# Substitutions in a minibinder against a Eubacteriales helix-turn-helix protein

The target is a helix-turn-helix protein from Eubacteriales.

Target sequence: MIADEMKVDKLQTGKKIQSLMEKNGDSVQGLSQRIGLSKSAIRNYINGNNPPSLQNLGVIANIYNVSIADIVVYRREK

Starting binder sequence: SMEELAKIVEGMPPKDAIKLLEKLYKAARKIAKILGKIEKAVKGDKKLAKIVEKIQDANDKIKGKLIKLLNKAEKRAAQ

Modelled complex:
């Protein structure tokens, strides 16, 4: 393994987003309405298909009063 | 039911509860991916699209409840 190769863990990041939603009482529809994205986009985030853009990470972090670092999970890529 | 699952995992050692809930969450995530593909395939048929959306909403709720139970089990494991 070459040191310091880190990648976004899309599955764990999605799981973290869904955990934040549950703690704050937001459904997929609720978050969709709050940030103006489709339900499909929200599902893609929480299912680990696509991480949110930096802009949308910032919006989610602001809504839930956390930092982007609290949302994004990294893993070491092999 | 989710109520019965909650009772079952509460009676399990936290490590075992986490393993079970992770498996169930992974299965629900796979279902969500399949439903997304079906959603694309039925685009343009309002009746089928509505049915798929209802199933997606139900699966969203199941996944949310599984995360809630998993967070609880992880808390127990940290004690």
């Amino acid at each position: 393994m070459i040191a310091d190769e880190m990648k976004v863990d899309k599955l764990q990041t999605g799981k973290k987003i869904q955990s934040l939603m549950e703690k704050n009482g937001d459904s997929v529809q609720g978050l969709s309405q709050r940030i103006g994205l489709s339900k499909s986009a929200i599902r893609n985030y929480i299912n680990g298909n696509n991480p949110p853009s930096l802009q949308n990470l910032g919006v989610i972090a602001n809504i839930y009063n956390v930092s982007i670092a609290d949302i994004v999970v990294y893993r070491r890529e092999k | 039911s989710m109520e019965e699952l909650a009772k079952i995992v509460e009676g399990m050692p936290p490590k075992d509860a986490i393993k079970l809930l992770e498996k169930l969450y992974k299965a629900a995530r796979k279902i969500a991916k399949i439903l997304g593909k079906i959603e694309k395939a039925v685009k343009g048929d309002k009746k089928l699209a509505k049915i798929v959306e209802k199933i997606q909403d139900a699966n969203d709720k199941i996944k949310g409840k599984l995360i809630k139970l998993l967070n609880k089990a992880e808390k127990r494991a940290a004690q």

All structures are predictions, and each effect comes from comparing computed interfaces rather than from measurement.

## 1. E39V and D60L

Introducing E39V and D60L into the starting design, the first reference, is predicted to weaken binding greatly. In the reference, binder E39 (helix 2) hydrogen-bonds to target S40, while binder D60 (helix 3) rests on target V28 and forms a salt bridge with R43. Hydrophobic replacements can make neither polar interaction, but the mutant cannot be placed reliably and the two effects are not separable.

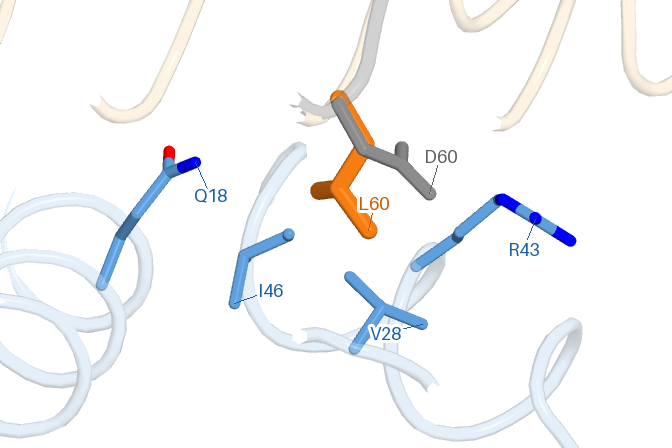
D60L superimposed on the reference pose, with the old side chain in gray, the new one in orange and target Q18, V28, R43 and I46 in blue. Only one of the repeated predictions is pictured each time, with dashes for its possible hydrogen bonds; the text goes by what most predictions agree on, which may be fewer bonds.

## 2. Y25H

Predicted affinity decreases with Y25H. The binder's helix 2 tyrosine lies against target K15 and hydrogen-bonds to Q18. Histidine may be too short to do both, although the mutant's binding mode is too uncertain to confirm this.

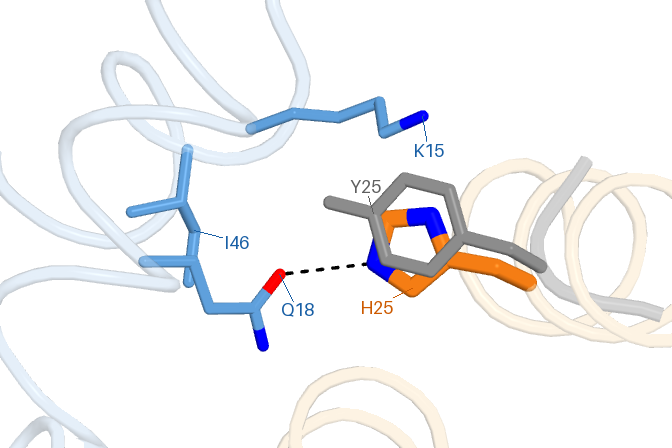
Y25H beside target K15, Q18 and I46.

## 3. Y25T and E39H

The Y25T/E39H mutant is far inferior by the score. It gives up both the ring that meets target K15 and the carboxylate that bonds to target S40, and no dependable complex emerges. Either loss could contribute.

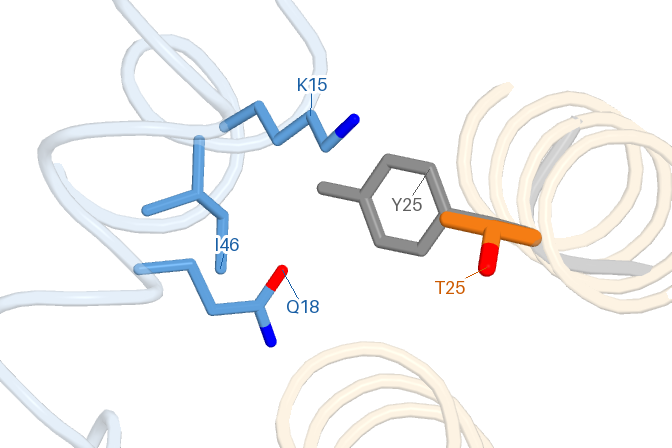
Y25T overlaid on the reference pose, near target K15, Q18 and I46.

## 4. Q56R

With Q56R, predicted binding is sharply reduced. Binder Q56, on helix 3, leans on target R43, so an arginine here would bring two positive groups together. Repulsion is a plausible cause, though the mutant's placement is unresolved. The starting design remains the reference.

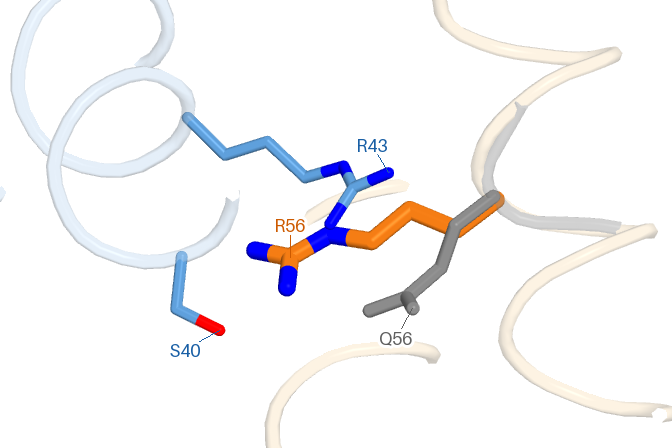
Q56R superimposed on the reference pose, with target S40 and R43.

## 5. G36Q

G36Q is predicted to strengthen binding substantially. Glycine at this helix 2 position makes no lasting contact, whereas glutamine reaches target R43 and hydrogen-bonds to N44, N47 and N49. An amide both donates and accepts hydrogen bonds, which probably suits this asparagine cluster.

Nearby, binder K33 also engages target N47 and N49. These gains appear to outweigh the loss of the bond from binder E39 to target S40 and of some packing by binder R29 and D60. The mutant becomes the reference.

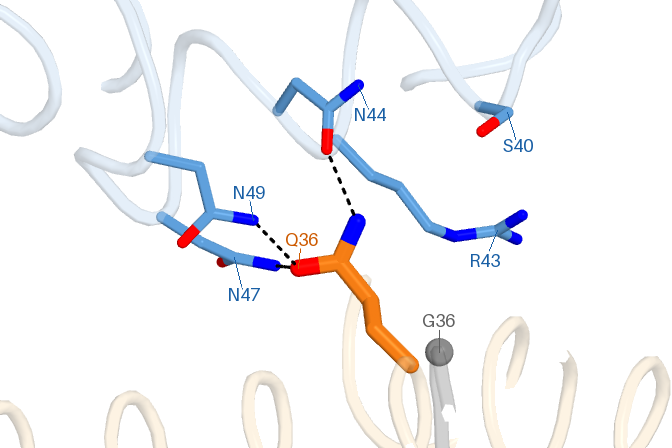
G36Q among target S40, R43, N44, N47 and N49.

## 6. R29S and E53R

Combining R29S with E53R gives a mutant that underperforms severely in silico. Binder R29, on helix 2, lies against target L11 and hydrogen-bonds to its backbone, while serine only grazes that region. On helix 3, binder E53 forms salt bridges with target K39 and R43, but arginine finds no stable partner, presumably because it shares their charge. Both helices lose an attachment, and neither substitution is kept.

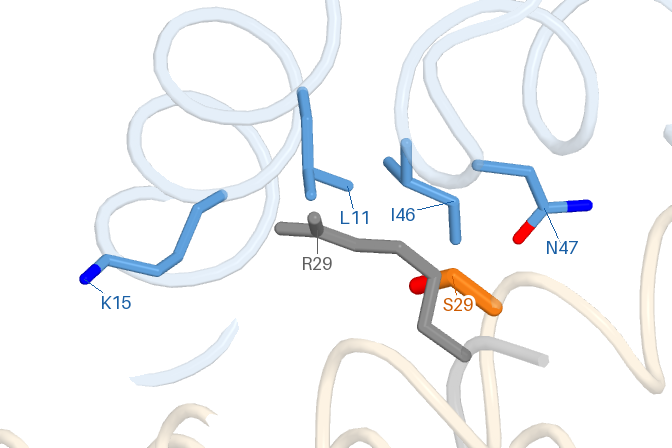
R29S near target L11, K15, I46 and N47.

## 7. E4K and K63Q

Predicted affinity increases when E4K and K63Q are made together. Binder position 4, on helix 1, has no persistent target contact before or after. On helix 3, Q63 hydrogen-bonds to target Q18 and N47, just as K63 does. Binder R29 gains a bond to the backbone of target I46, but binder K33, Q36 and E53 lose polar interactions. The contacts do not clearly explain the gain or assign it to either substitution. Both are carried forward.

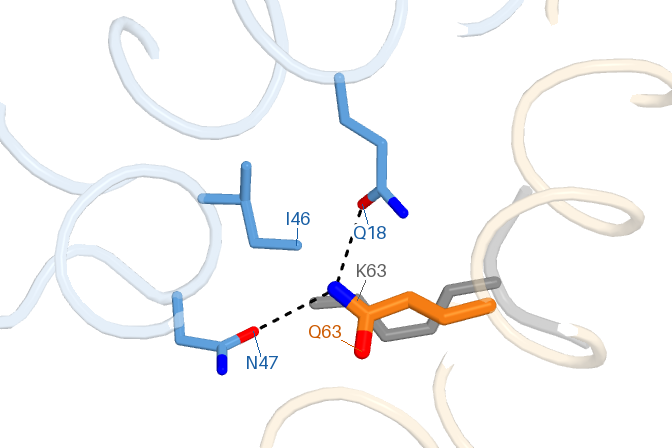
K63Q beside target Q18, I46 and N47.

## 8. N71L

N71L leaves predicted binding essentially unchanged. The helix 3 asparagine hydrogen-bonds to target S19 and E22, whereas leucine settles against target S19 and K23. Binder E39 also regains its bond to target S40. The new contacts seem to offset those lost, and the reference keeps N71.

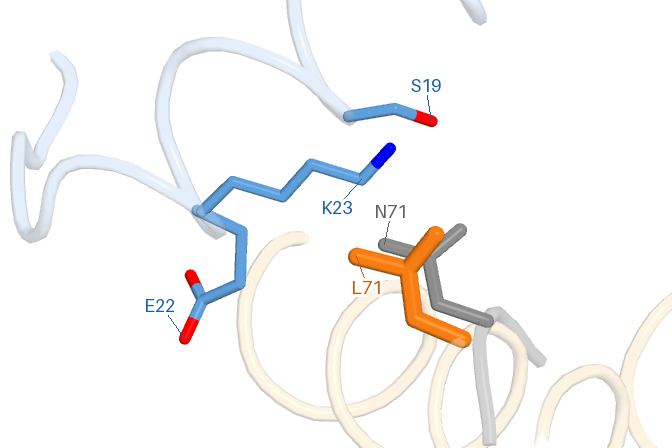
N71L with target S19, E22 and K23.

## 9. Y25D

Y25D is inferior to the reference by the score. Aspartate forms a salt bridge with target K15, replacing the tyrosine's packing there and its hydrogen bond to target Q18. Meanwhile, binder E22 loses its own bridge to K15, and binder R29 releases target L11. Together with Y25H, this suggests that tyrosine's size and reach matter more than a complementary charge. Y25 is retained.

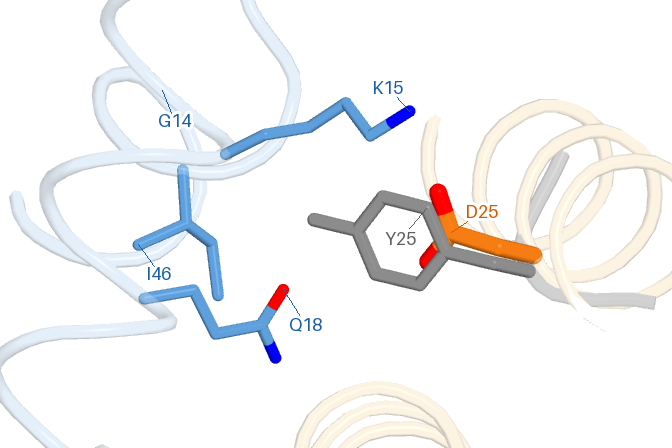
Y25D near target G14, K15, Q18 and I46.

## 10. R29E and E53P

A large decrease in predicted affinity follows R29E and E53P. Glutamate cannot donate the hydrogen bonds that arginine makes to the backbone of target L11 and I46. Proline removes the salt bridge to target K39 and may distort helix 3. Without a trustworthy model of the complex, both explanations remain inferences, and the pair is discarded.

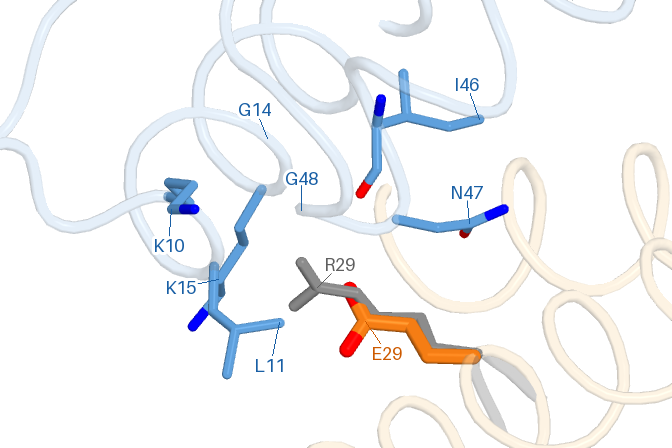
R29E overlaid on the reference pose, with target residues including L11, K15, I46 and N47.

## 11. R29K and Q56R

The R29K/Q56R mutant underperforms in silico. Lysine keeps the backbone bond to target I46 but trades L11 for target Q18 and N47, while binder K33 loses its hold on N47. Binder R56 still lies against target R43, now with like charges close together. This fits the repulsion proposed for Q56R alone, although the share due to R29K is unknown. The reference is unchanged.

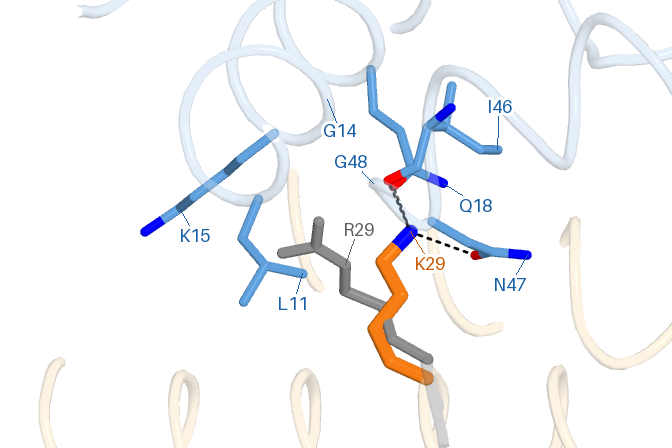
R29K with target residues including L11, Q18, I46 and N47.

## 12. N71D

N71D is predicted to weaken binding markedly. It turns an amide that hydrogen-bonds to target S19 and E22 into a carboxylate of similar size, and the binder no longer docks convincingly. Since leucine is tolerated here, the likely problem is a negative charge beside target E22 rather than the loss of hydrogen bonds.

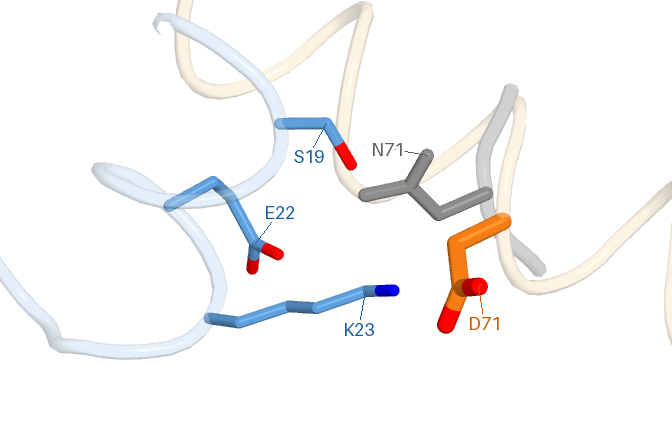
N71D superimposed on the reference pose, near target S19, E22 and K23.

## 13. Q36G and Q63K

Restoring two starting residues through Q36G and Q63K greatly reduces predicted binding. Glycine forfeits the hydrogen bonds to target N44 and N49, and binder K33 loses its bond to the backbone of target N47. Lysine at position 63 still touches target Q18 and bonds to N47, but no longer bonds to Q18. Mutant 5 suggests that position 36 accounts for much of the decline. Both glutamines stay.

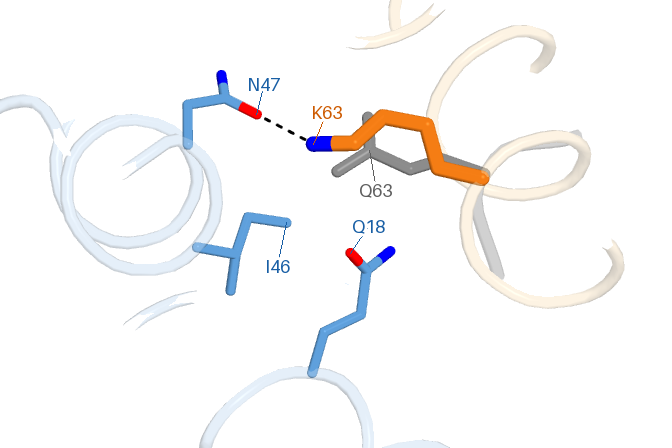
Q63K beside target Q18, I46 and N47.

## 14. E22Y and D60K

Predicted affinity decreases steeply for E22Y with D60K. In the reference, binder E22 pairs with target K15 and binder D60 with target R43. The mutant removes both acids and would set a lysine near R43. Its bound arrangement is uncertain, but poorer charge complementarity is a reasonable explanation. Neither change is adopted.

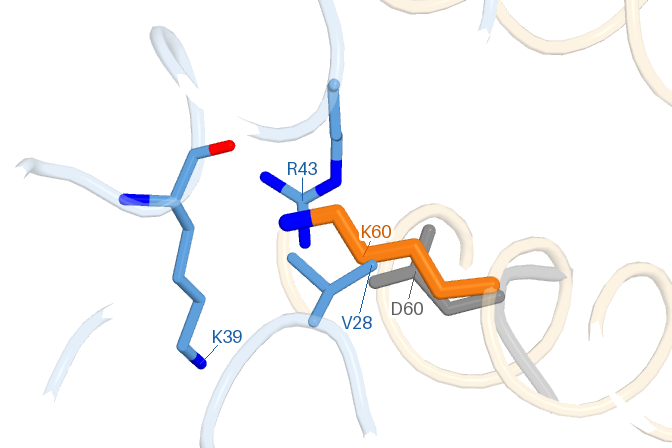
D60K overlaid on the reference pose, with target V28, K39 and R43.

## 15. K68E

By the score, K68E is far inferior to the reference. Binder K68, on helix 3, rests against target E22, so the substitution would bring two acids together. The mutant has no well-defined position on the target, but the result echoes N71D and suggests that this patch disfavors negative charge.

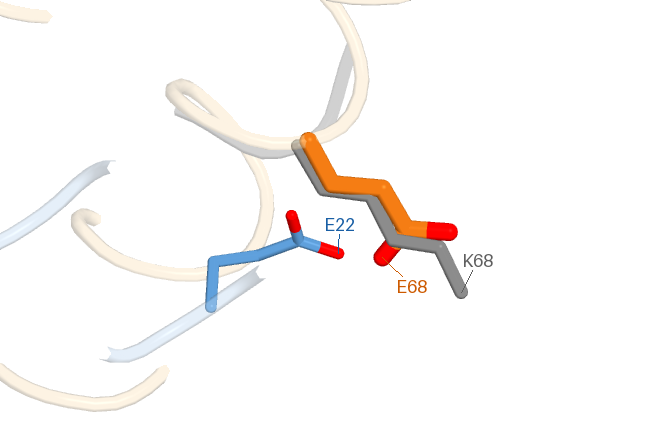
K68E superimposed on the reference pose, next to target E22.

## 16. D57W and G64K

Together, D57W and G64K are predicted to weaken binding drastically. Tryptophan removes the salt bridges from binder D57 to target K39 and R43. Binder G64, also on helix 3, only brushes target Q18 and E22, and a lysine may be crowded there. No reliable complex is available to examine either idea, and the reference stands.

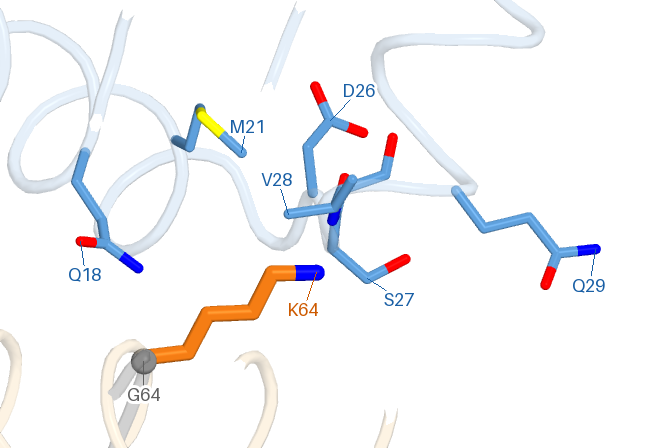
G64K overlaid on the reference pose, with target residues including Q18, M21, D26 and V28.

## 17. E53D and N59Q

The E53D/N59Q mutant outperforms the reference in silico. Binder E53 bridges only to target K39, whereas the shorter aspartate pairs with both K39 and R43. Position 59, on the same helix, makes no sustained contact with either side chain. Binder Q36 recovers its contacts with target R43 and N47, and binder E39 its bond to target S40. A better-placed carboxylate could explain the gain, but N59Q may also contribute. Both substitutions enter the reference.

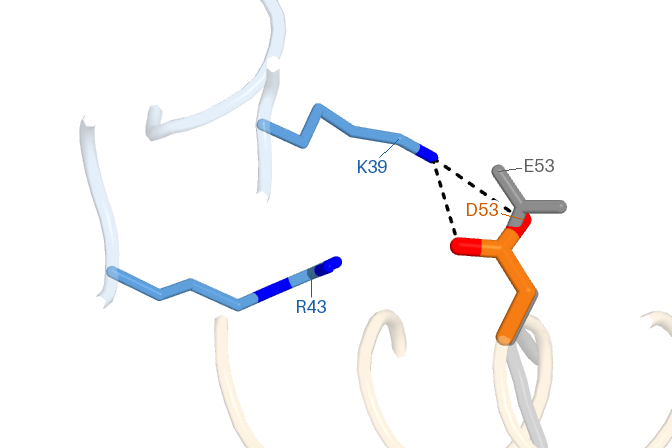
E53D with target K39 and R43.

## 18. Y25S and Q63S

Predicted binding is reduced by Y25S and Q63S. Serine at position 25 loses the tyrosine's contacts with target K15 and Q18. Serine at 63 keeps a hydrogen bond to target Q18 but no longer reaches N47. Binder R29 also gives up its bond to target L11 and approaches the like-charged K15. The serines are probably too short to fill this part of the interface, and neither is kept.

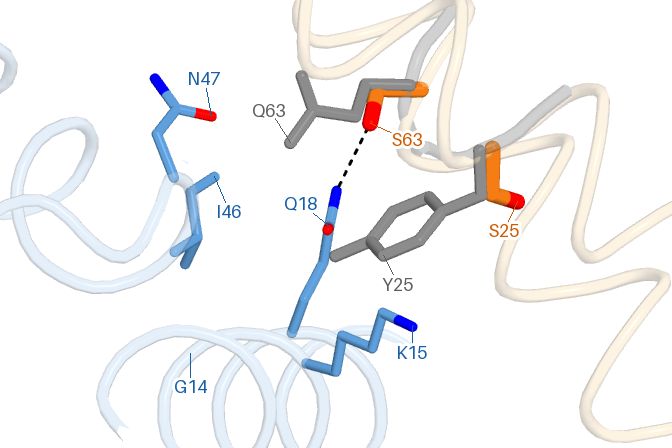
Q63S and Y25S near target G14, K15, Q18, I46 and N47.

## Final design and target preferences

Mutant 17 is the best design overall. It carries E4K, G36Q, E53D, N59Q and K63Q, has a confidently modelled interface, and is predicted to bind far better than the starting design.

Final binder sequence: SMEKLAKIVEGMPPKDAIKLLEKLYKAARKIAKILQKIEKAVKGDKKLAKIVDKIQDAQDKIQGKLIKLLNKAEKRAAQ

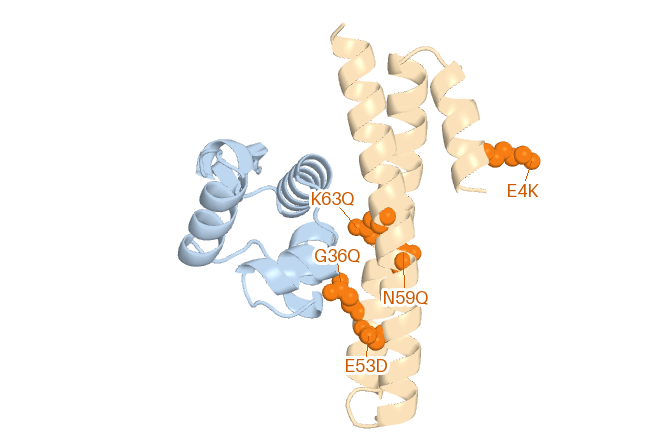
The final complex, with the target in pale blue, the binder in pale orange and side chains that differ from the start as orange spheres.

The predictions favor a largely polar binding face on helices 2 and 3. The clearest single gain comes from glutamine at binder position 36, whose amide reaches target N44, N47 and N49. Binder Y25, against target K15 and Q18, fares better than the smaller residues tried. Binder R29 bonds to the backbone of target L11 and I46, and binder Q63 links target Q18 and N47. Long hydrogen-bonding side chains appear to suit both sites, although that evidence comes only from double mutants.

The predictions also favor matching charge locally. Acids at binder positions 53, 57 and 60 complement target K39 and R43, while binder E22 and E74 pair with target K15. Beside target R43, binder position 56 does better as neutral glutamine than as arginine. Around target S19 and E22, binder I67 and K68 supply packing, and position 71 accepts either asparagine or leucine.

The changes to avoid, on this computed evidence, are acids at binder positions 68 and 71, positive charge facing target K39 and R43, and shortening the side chains at binder positions 25 and 36.